Reading an antibody interface, edit by edit

The target, a core-binding (CB) domain-containing protein from Cyanophyceae: MATDAFRKEFETYLAQFENYLLTRLRLGTVRQHMAVIRMLIDYLCWDCQVAGFSQIKRGMVCSKFRRWHCGHTGDLESQVKTSVKKFFMYLIECHQIPIGQDVIKGLEIKLKSRGEAQN

The starting antibody Fv: VH: QVQLVQSGAEVKKPGASVKLSCKASGFTFSDSVISWVRQAPGQGLEWMGEIDLAYDRINYAQKFQGRVTITADTSTSTAYMELSSLRSEDTAVYYCARLYSVEDDGLGFGDANYFDSWGQGTLVTVSS VL: DIQMTQSPSSLSASVGDKVTITCHASQGIMKLLAWYQQKPGKAPKPLIYAASKLQSGVPSRFSGGGSGADYTLTISSLQPEDFATYYCQQNIQLPFTFGQGTKVEIK

Predicted structure:
Amino acid sequence: MATDAFRKEFETYLAQFENYLLTRLRLGTVRQHMAVIRMLIDYLCWDCQVAGFSQIKRGMVCSKFRRWHCGHTGDLESQVKTSVKKFFMYLIECHQIPIGQDVIKGLEIKLKSRGEAQN
Amino acid sequence: QVQLVQSGAEVKKPGASVKLSCKASGFTFSDSVISWVRQAPGQGLEWMGEIDLAYDRINYAQKFQGRVTITADTSTSTAYMELSSLRSEDTAVYYCARLYSVEDDGLGFGDANYFDSWGQGTLVTVSS
Amino acid sequence: DIQMTQSPSSLSASVGDKVTITCHASQGIMKLLAWYQQKPGKAPKPLIYAASKLQSGVPSRFSGGGSGADYTLTISSLQPEDFATYYCQQNIQLPFTFGQGTKVEIK
């Protein structure tokens, strides 16, 4: 299927992203981010039938996947958004992958308070 | 004040192993990341692997996977690198270096890393 | 693995000359690049980290720049102690990789 080719490409970049995270984050944090993104590819391929990076829509990631993931894991919504944003920004900056700007905007933490920071 | 002092030069035959040491001072060794980088005569620099002592995490360059072993002894603040099944192309100066991380204030893409302190190097000569 | 390609491989220059060395990465590296100076028989010495930030004690005649995949090291007025080999190095992802080096020689 066309999703098999997309999944293989996605997993190739995910391995490179792990090598990127390992140079700047502690192993536990790296594992947390990688776990989120591994579930994302499953969701995009199985539930959304995505076959290319340009087919990723804001609603798939910023609401449907986020709610699904948080419901299964108990992870905070801000943590899920952080992981996905880090991966998509890596794809854009390092590999020029066409992730829509509206998708990136949907992954931003909206209510930033004094002294609060995402992981 | 940060200092990395390496063990002396070695002469080995093909098929042998070598174990080099790198004694650290002037910083908290148990929180550091120590890499090994080699340089063949007249050639450039080649990263071999690292040990992250805070988490006992070890990463090797794939080229050396299976031949290199990086260890450390925090009680003596000493890192070690062992290279097995030596070949003539392993003739090189071997450096240990501390990976230093500087916080990046940008978009949160992580810290900038670089090798801020290097040992004096250890020449390993492999000849038949 | 990220391939780092320096240009030129060597150059001859006189004291007082402006020297520019380029470094090309096989992908974007988000300015996570360092420059090192190495003199014969000595360990490399850090000059610049994060593409443009000078290491403590490095003279202001050294500067770095660039973004994406393309970076430069500039020595604004070459001094006798600057004749050495220069290496760029990406530190964005494992394995860390170095450029092949640029030897700066006296003319």
């Amino acid at each position: 299927m066309a999703t098999d080719a997309f999944r293989k490409e996605f997993e190739t970049y995910l391995a490179q992203f792990e090598n990127y995270l390992l140079t700047r984050l502690r192993l536990g944090t790296v594992r947390q981010h990688m776990a989120v993104i591994r579930m994302l590819i499953d969701y995009l391929c199985w539930d959304c039938q995505v076959a290319g990076f340009s087919q990723i829509k804001r609603g798939m990631v910023c609401s449907k996947f986020r709610r699904w993931h948080c419901g299964h894991t108990g992870d905070l919504e801000s943590q899920v958004k952080t992981s996905v944003k880090k991966f998509f920004m890596y794809l854009i900056e390092c590999h020029q992958i066409p992730i829509g700007q509206d998708v990136i905007k949907g992954l931003e933490i909206k209510l930033k308070s004094r002294g609060e920071a995402q992981n | 004040q940060v200092q990395l002092v390496q063990s002396g030069a070695e002469v080995k035959k093909p098929g042998a192993s070598v174990k080099l040491s790198c004694k650290a001072s002037g910083f908290t060794f148990s929180d550091s990341v120590i890499s090994w980088v080699r340089q063949a005569p007249g050639q450039g620099l080649e990263w071999m692997g690292e040990i992250d002592l805070a988490y006992d995490r070890i990463n090797y360059a794939q080229k050396f996977q299976g031949r290199v072993t990086i260890t450390a002894d925090t009680s003596t603040s000493t890192a070690y690198m062992e290279l097995s099944s030596l070949r003539s192309e392993d003739t090189a100066v071997y450096y240990c270096a501390r990976l230093y991380s500087v916080e990046d204030d940008g978009l949160g893409f992580g810290d900038a890393n670089y090798f801020d302190s290097w040992g004096q190097g250890t020449l390993v000569t492999v000849s038949s | 693995d990220i391939q780092m390609t320096q240009s030129p491989s060597s150059l001859s220059a006189s004291v007082g000359d402006k020297v520019t060395i380029t470094c090309h990465a096989s992908q974007g590296i988000m300015k996570l690049l360092a420059w090192y100076q190495q003199k014969p028989g000595k360990a490399p010495k850090p000059l610049i980290y994060a593409a443009s930030k000078l290491q403590s004690g490095v003279p202001s005649r050294f500067s770095g720049g660039g973004s994406g995949a393309d970076y430069t090291l500039t020595i604004s007025s070459l001094q006798p102690e600057d004749f050495a080999t220069y290496y760029c190095q990406q530190n964005i992802q494992l394995p860390f990789t170095f450029g092949q080096g640029t030897k700066v020689e006296i003319k």

The site spans a helical stretch from Gln16 to Arg24, the loop residues Leu25 and Arg26, and a second helical stretch from Met89 to His95. Binder residues are marked VH or VL, unmarked residues are the target's, and numbering runs sequentially along each chain. All structures and binding changes here are computed, not observed. Each candidate is made from the baseline, the best design so far, and compared with it.

VL Leu32 in CDR-L1 grazes Arg24, while VL Leu94 in CDR-L3 packs against Asn19 and Thr23 and makes backbone hydrogen bonds with Asn19. Does VL Leu32Phe/Leu94Ala improve or worsen binding?

Prediction: It worsens it, and no reliable pose emerges. Phenylalanine may crowd the interface, or alanine may leave too little to pack, but the effects cannot be separated.

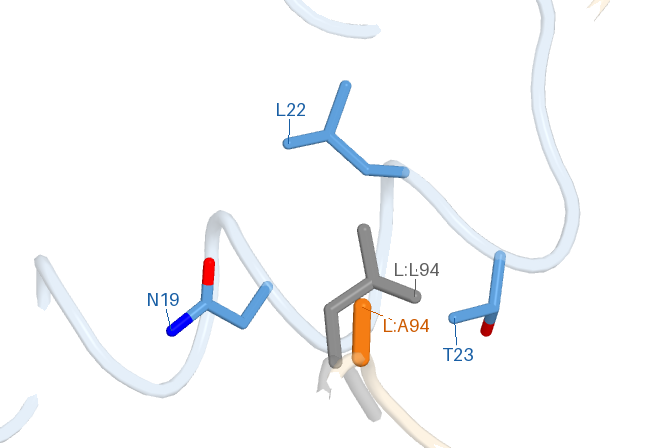
VL Leu94Ala overlaid on the earlier pose near Asn19, Leu22 and Thr23, with the old side chain gray, the new one orange and target residues blue. These views use one predicted model apiece and draw its polar contacts as dashes; the discussion ignores those that don't recur across predictions.

VL Phe96 in CDR-L3 rests against Thr23. What does VL Phe96Gln do to the interaction?

Prediction: It loosens it, leaving the pose uncertain. A flexible, polar amide probably covers the threonine's methyl group less well than a ring does.

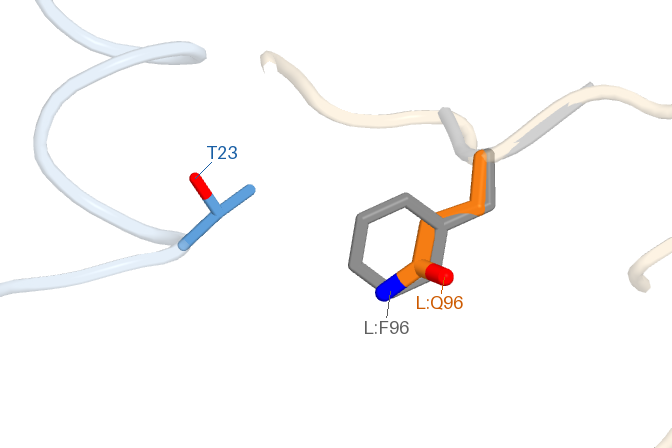
VL Phe96Gln overlaid on the earlier pose beside Thr23.

In CDR-H3, VH Gly110 brushes Arg24 and VH Asn113 hydrogen-bonds to the Thr23 backbone. VL Gln93 packs against Asn19 and Tyr20 and hydrogen-bonds to Tyr90. Does VH Gly110Pro/Asn113Leu with VL Gln93Leu improve recognition?

Prediction: No, recognition worsens, with no dependable pose. Proline could distort the loop, though any of the edits might contribute.

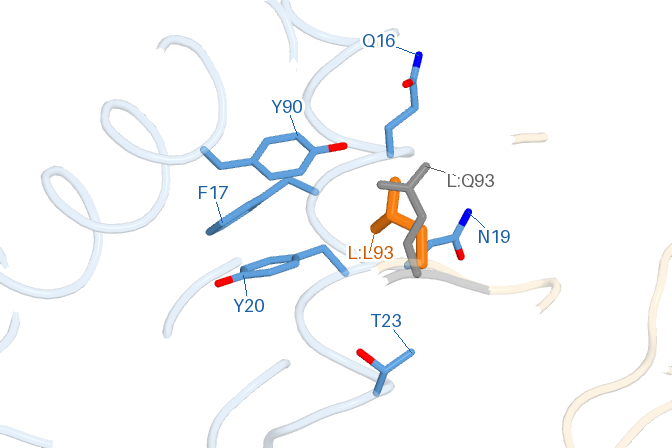
VL Gln93Leu overlaid on the earlier pose near Asn19, Tyr20 and Tyr90.

How would VH Asn113Leu alone, giving up that hydrogen bond to Thr23, change engagement?

Prediction: It strengthens engagement, and this becomes the baseline. The leucine packs against Thr23, and VH Tyr55 gains contact with Leu25. Nonpolar packing seems to serve better here than the polar bond, so the previous loss probably involved the other edits.

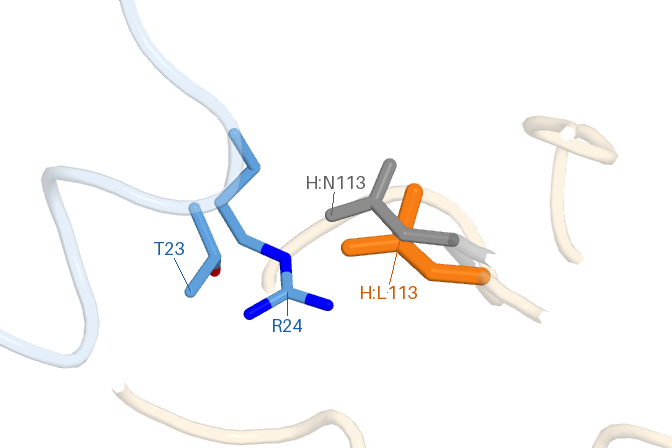
VH Asn113Leu beside Thr23 and Arg24.

VH Tyr55 in CDR-H2 now lies against Leu25 and Arg26, and VL Gln93 still bonds to Tyr90. Should VH Tyr55Lys with VL Gln93Met bind worse than the baseline?

Prediction: No, it should bind better, and both edits carry forward. Lysine keeps the tyrosine's contacts, while methionine packs against Asn19, Tyr20 and Tyr90. Backbone bonds shift too, with VH Gly108 reaching Lys86 and VL Leu94 taking over the bond to Thr23 from VL Ile92. Pliable, nonpolar methionine plausibly suits the target's tyrosines, but neither edit can be credited alone.

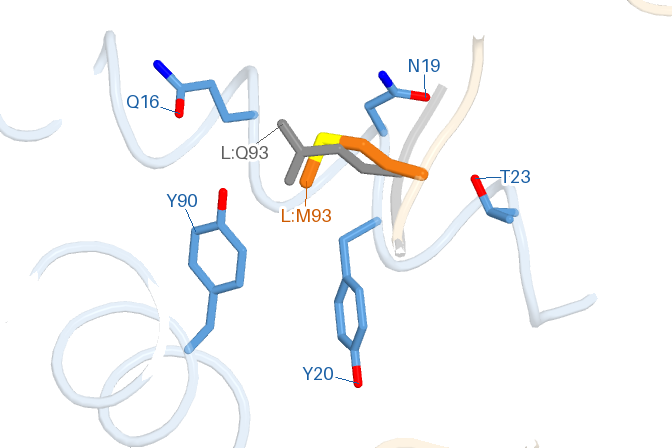
VL Gln93Met among Asn19, Tyr20 and Tyr90.

VH Asp111 and VL Ile92 bond to Arg24 through their backbones, and the latter packs against Tyr20. VL Leu94 contacts Asn19 and Thr23. Is VH Asp111Glu with VL Ile92Leu/Leu94Lys a stronger binder?

Prediction: Yes, stronger, and all three edits enter the baseline. These backbone bonds persist, lysine still packs against Thr23, and VL Leu92 reaches Cys94 as well as Tyr20. Bridging the two helical stretches may help, although no edit is isolated.

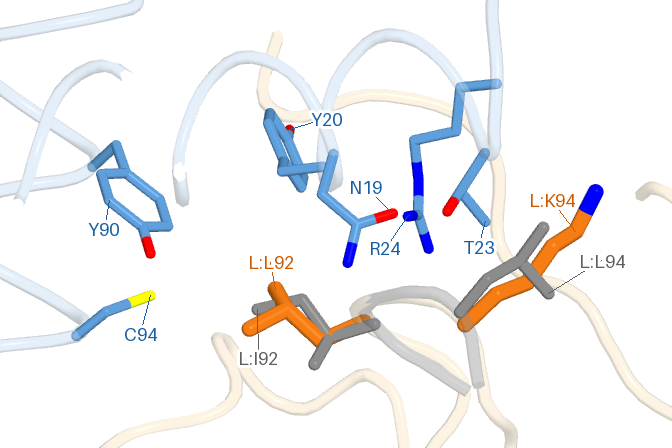
VL Ile92Leu/Leu94Lys near Asn19, Tyr20, Thr23, Arg24 and Cys94.

VL Gly28 in CDR-L1 makes a backbone-to-backbone hydrogen bond with Cys94. Does VL Gly28Ser improve or worsen binding?

Prediction: It worsens it greatly. Serine touches Cys94 and hydrogen-bonds to Gln96, but the backbone bond disappears, VL Gln27 leaves His95, and VL Met30 leaves Tyr90. Glycine probably permits a close approach or backbone shape that even a small side chain disrupts.

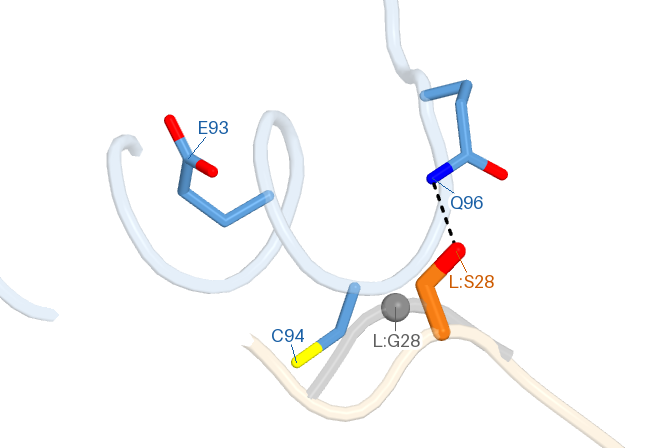
VL Gly28Ser beside Glu93, Cys94 and Gln96.

VH Ala54 in CDR-H2 hydrogen-bonds to Arg26 through its backbone. What does VH Ala54Glu do to the interaction?

Prediction: Nothing notable, and the baseline stays. A salt bridge with Arg26 replaces the backbone bond. That exchange, and the cost of stripping water from charged groups, may cancel any gain.

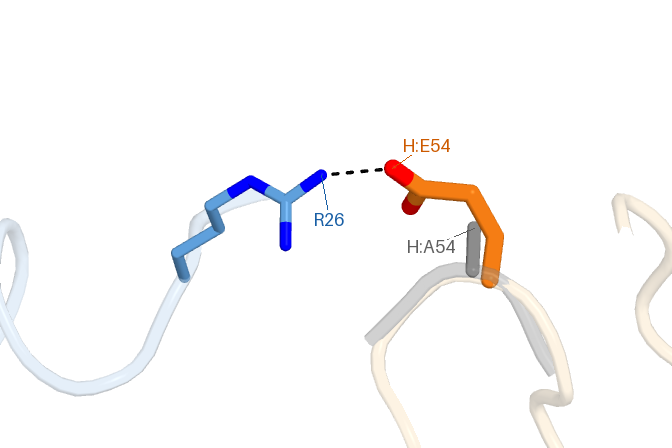
VH Ala54Glu beside Arg26.

VH Phe109 in CDR-H3 packs against Met89 and Glu93, and its backbone bonds to Tyr20. VH Glu111 and VL Leu92 hold Arg24, with the leucine also touching Tyr20 and Cys94. Does VH Phe109Tyr/Glu111Trp with VL Leu92Asn improve recognition?

Prediction: No, recognition is far worse. Tyrosine keeps only Met89, tryptophan merely skims Arg24, and asparagine loses Cys94. Contacts with Leu25, Tyr90 and His95 also vanish. Added bulk near Arg24 and lost nonpolar packing are both plausible causes.

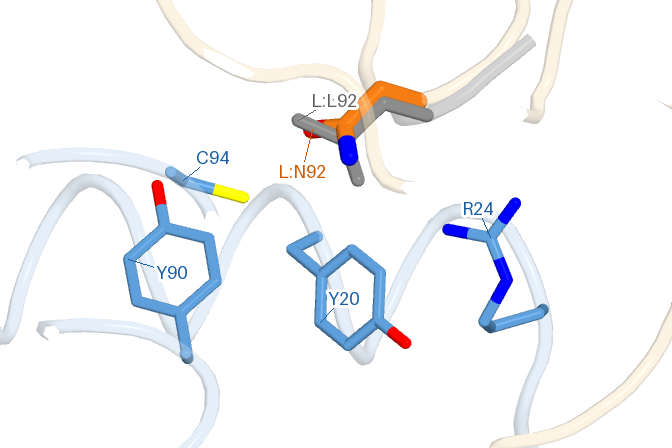
VL Leu92Asn near Tyr20, Arg24, Tyr90 and Cys94.

VH Val33 in CDR-H1 has no lasting target contact, while the backbones of VH Ala54 and VL Asn91 bond to Arg26 and Arg24, respectively. How would VH Val33Ala/Ala54Glu with VL Asn91Asp change engagement?

Prediction: It leaves engagement about the same, so the baseline stands. VH Ala33 stays clear of the target, and each acid forms a salt bridge with its arginine. VH Leu113 and VL Leu32 also pack against Arg24, yet these additions bring no clear benefit.

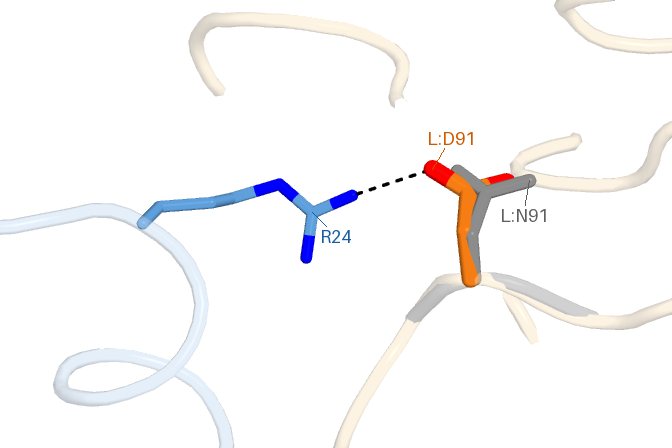
VL Asn91Asp beside Arg24.

Should VH Ala54Glu with VL Asn91Asp, at those same arginine contacts but with VH Val33 retained, bind worse than the baseline?

Prediction: No, about the same, and it is not adopted. The salt bridges recur, while VH Phe109 trades Tyr20, Met89 and Glu93 for Lys86. The valine is evidently not hiding a gain from charge pairing.

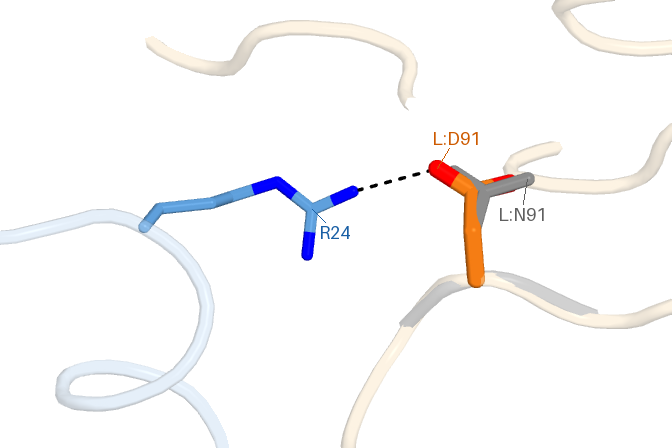
VL Asn91Asp with Arg24 in this candidate.

VH Arg57 in CDR-H2 hydrogen-bonds to the backbones of Leu22 and Leu25. VH Gly108 has no persistent contact, and VH Phe109 lies against Met89 and Glu93. Is VH Arg57Glu/Gly108Glu/Phe109Leu a stronger binder?

Prediction: No, weaker. VH Glu57 disengages, VH Glu108 only grazes Met89, and VH Leu109 shifts to Tyr20 and Arg24. VH Lys55 and VH Glu111 lose their contacts too. Glutamate cannot donate hydrogen bonds to backbone carbonyls as arginine can, which may explain part of the loss.

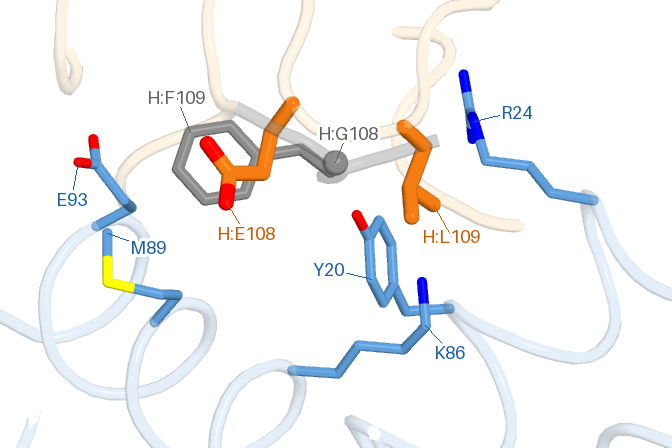
VH Gly108Glu/Phe109Leu near Tyr20, Arg24, Lys86, Met89 and Glu93.

Does VH Phe109Tyr alone, at the ring touching Met89 and Glu93, improve or worsen binding?

Prediction: Neither; it looks neutral, and phenylalanine stays. Tyrosine keeps the backbone bond to Tyr20 and gains a hydrogen bond to Glu93 but loses Met89, apparently an even trade. The earlier large loss therefore probably involves VH Glu111Trp, VL Leu92Asn or both.

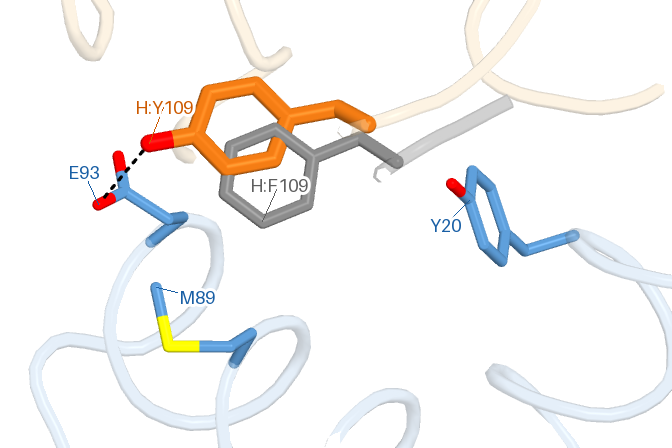
VH Phe109Tyr near Tyr20, Met89 and Glu93.

VH Lys55 packs against Leu25 and Arg26. What does VH Lys55Leu do to the interaction?

Prediction: It loosens it. Leucine keeps Arg26 but misses Leu25, while VH Phe109 shifts off Glu93 and VL Met30 loses Tyr90. Reach may matter here, since both lysine and the earlier tyrosine can span Leu25 and Arg26.

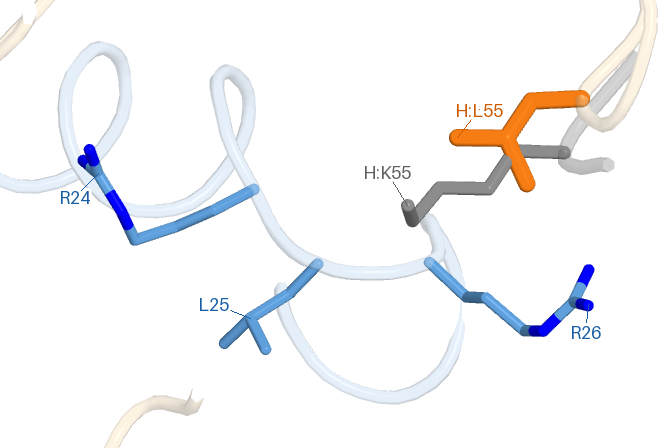
VH Lys55Leu near Arg24, Leu25 and Arg26.

VH Ala54 bonds to Arg26, whereas VH Tyr100 in CDR-H3 has no regular target contact. Does VH Ala54Glu/Tyr100Leu improve recognition?

Prediction: No, recognition is essentially unaffected, and the baseline remains. The Arg26 salt bridge returns and the leucine stays off the target, so that position seems tolerant.

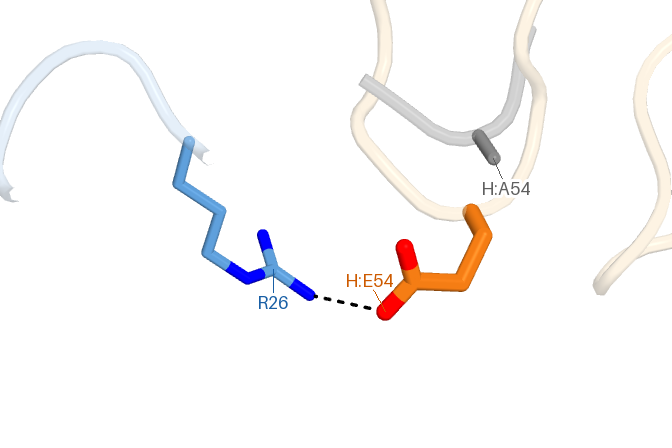
VH Ala54Glu with Arg26 in this candidate.

The best design combines VH Tyr55Lys/Asp111Glu/Asn113Leu with VL Ile92Leu/Gln93Met/Leu94Lys. It is predicted to bind far better than the start, with a confidently modelled interface.

Its sequence: VH: QVQLVQSGAEVKKPGASVKLSCKASGFTFSDSVISWVRQAPGQGLEWMGEIDLAKDRINYAQKFQGRVTITADTSTSTAYMELSSLRSEDTAVYYCARLYSVEDDGLGFGEALYFDSWGQGTLVTVSS VL: DIQMTQSPSSLSASVGDKVTITCHASQGIMKLLAWYQQKPGKAPKPLIYAASKLQSGVPSRFSGGGSGADYTLTISSLQPEDFATYYCQQNLMKPFTFGQGTKVEIK

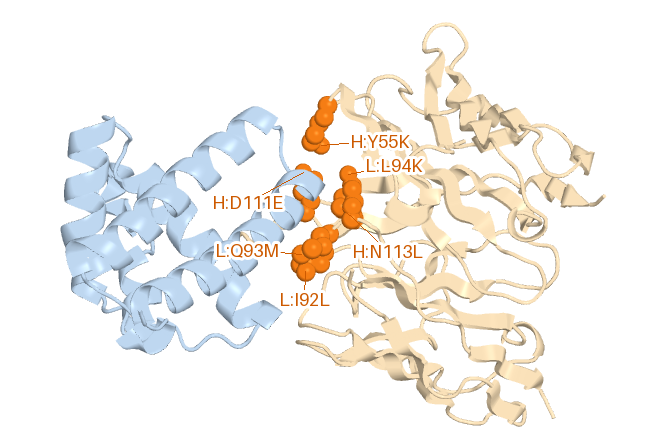
The final complex, with the target pale blue, the binder pale orange and side chains changed from the start as orange spheres.

The predictions favor nonpolar packing around Tyr20, Tyr90 and Cys94, supplied by VL Met30, VL Leu92 and VL Met93, with glycine at VL 28 for the backbone bond to Cys94. Against Thr23 they favor the ring of VL Phe96 and a side chain with some length at VL 94. Leucine is preferred to asparagine at VH 113, although its direct contact does not persist in the final model.

Arg24 is held by the backbones of VH Glu111, VL Asn91 and VL Leu92. The neighboring stretch appears to suit a long side chain at VH 55 and a hydrogen-bond donor such as VH Arg57, while VH 109 accepts either phenylalanine or tyrosine.

The predictions argue against serine at VL 28, glutamine at VL 96 and leucine at VH 55. Less certainly, because they come only in combinations, they discourage VH Glu57, VH Pro110, VH Trp111 and VL Asn92. Extra salt bridges to Arg24 and Arg26 bring no clear predicted gain.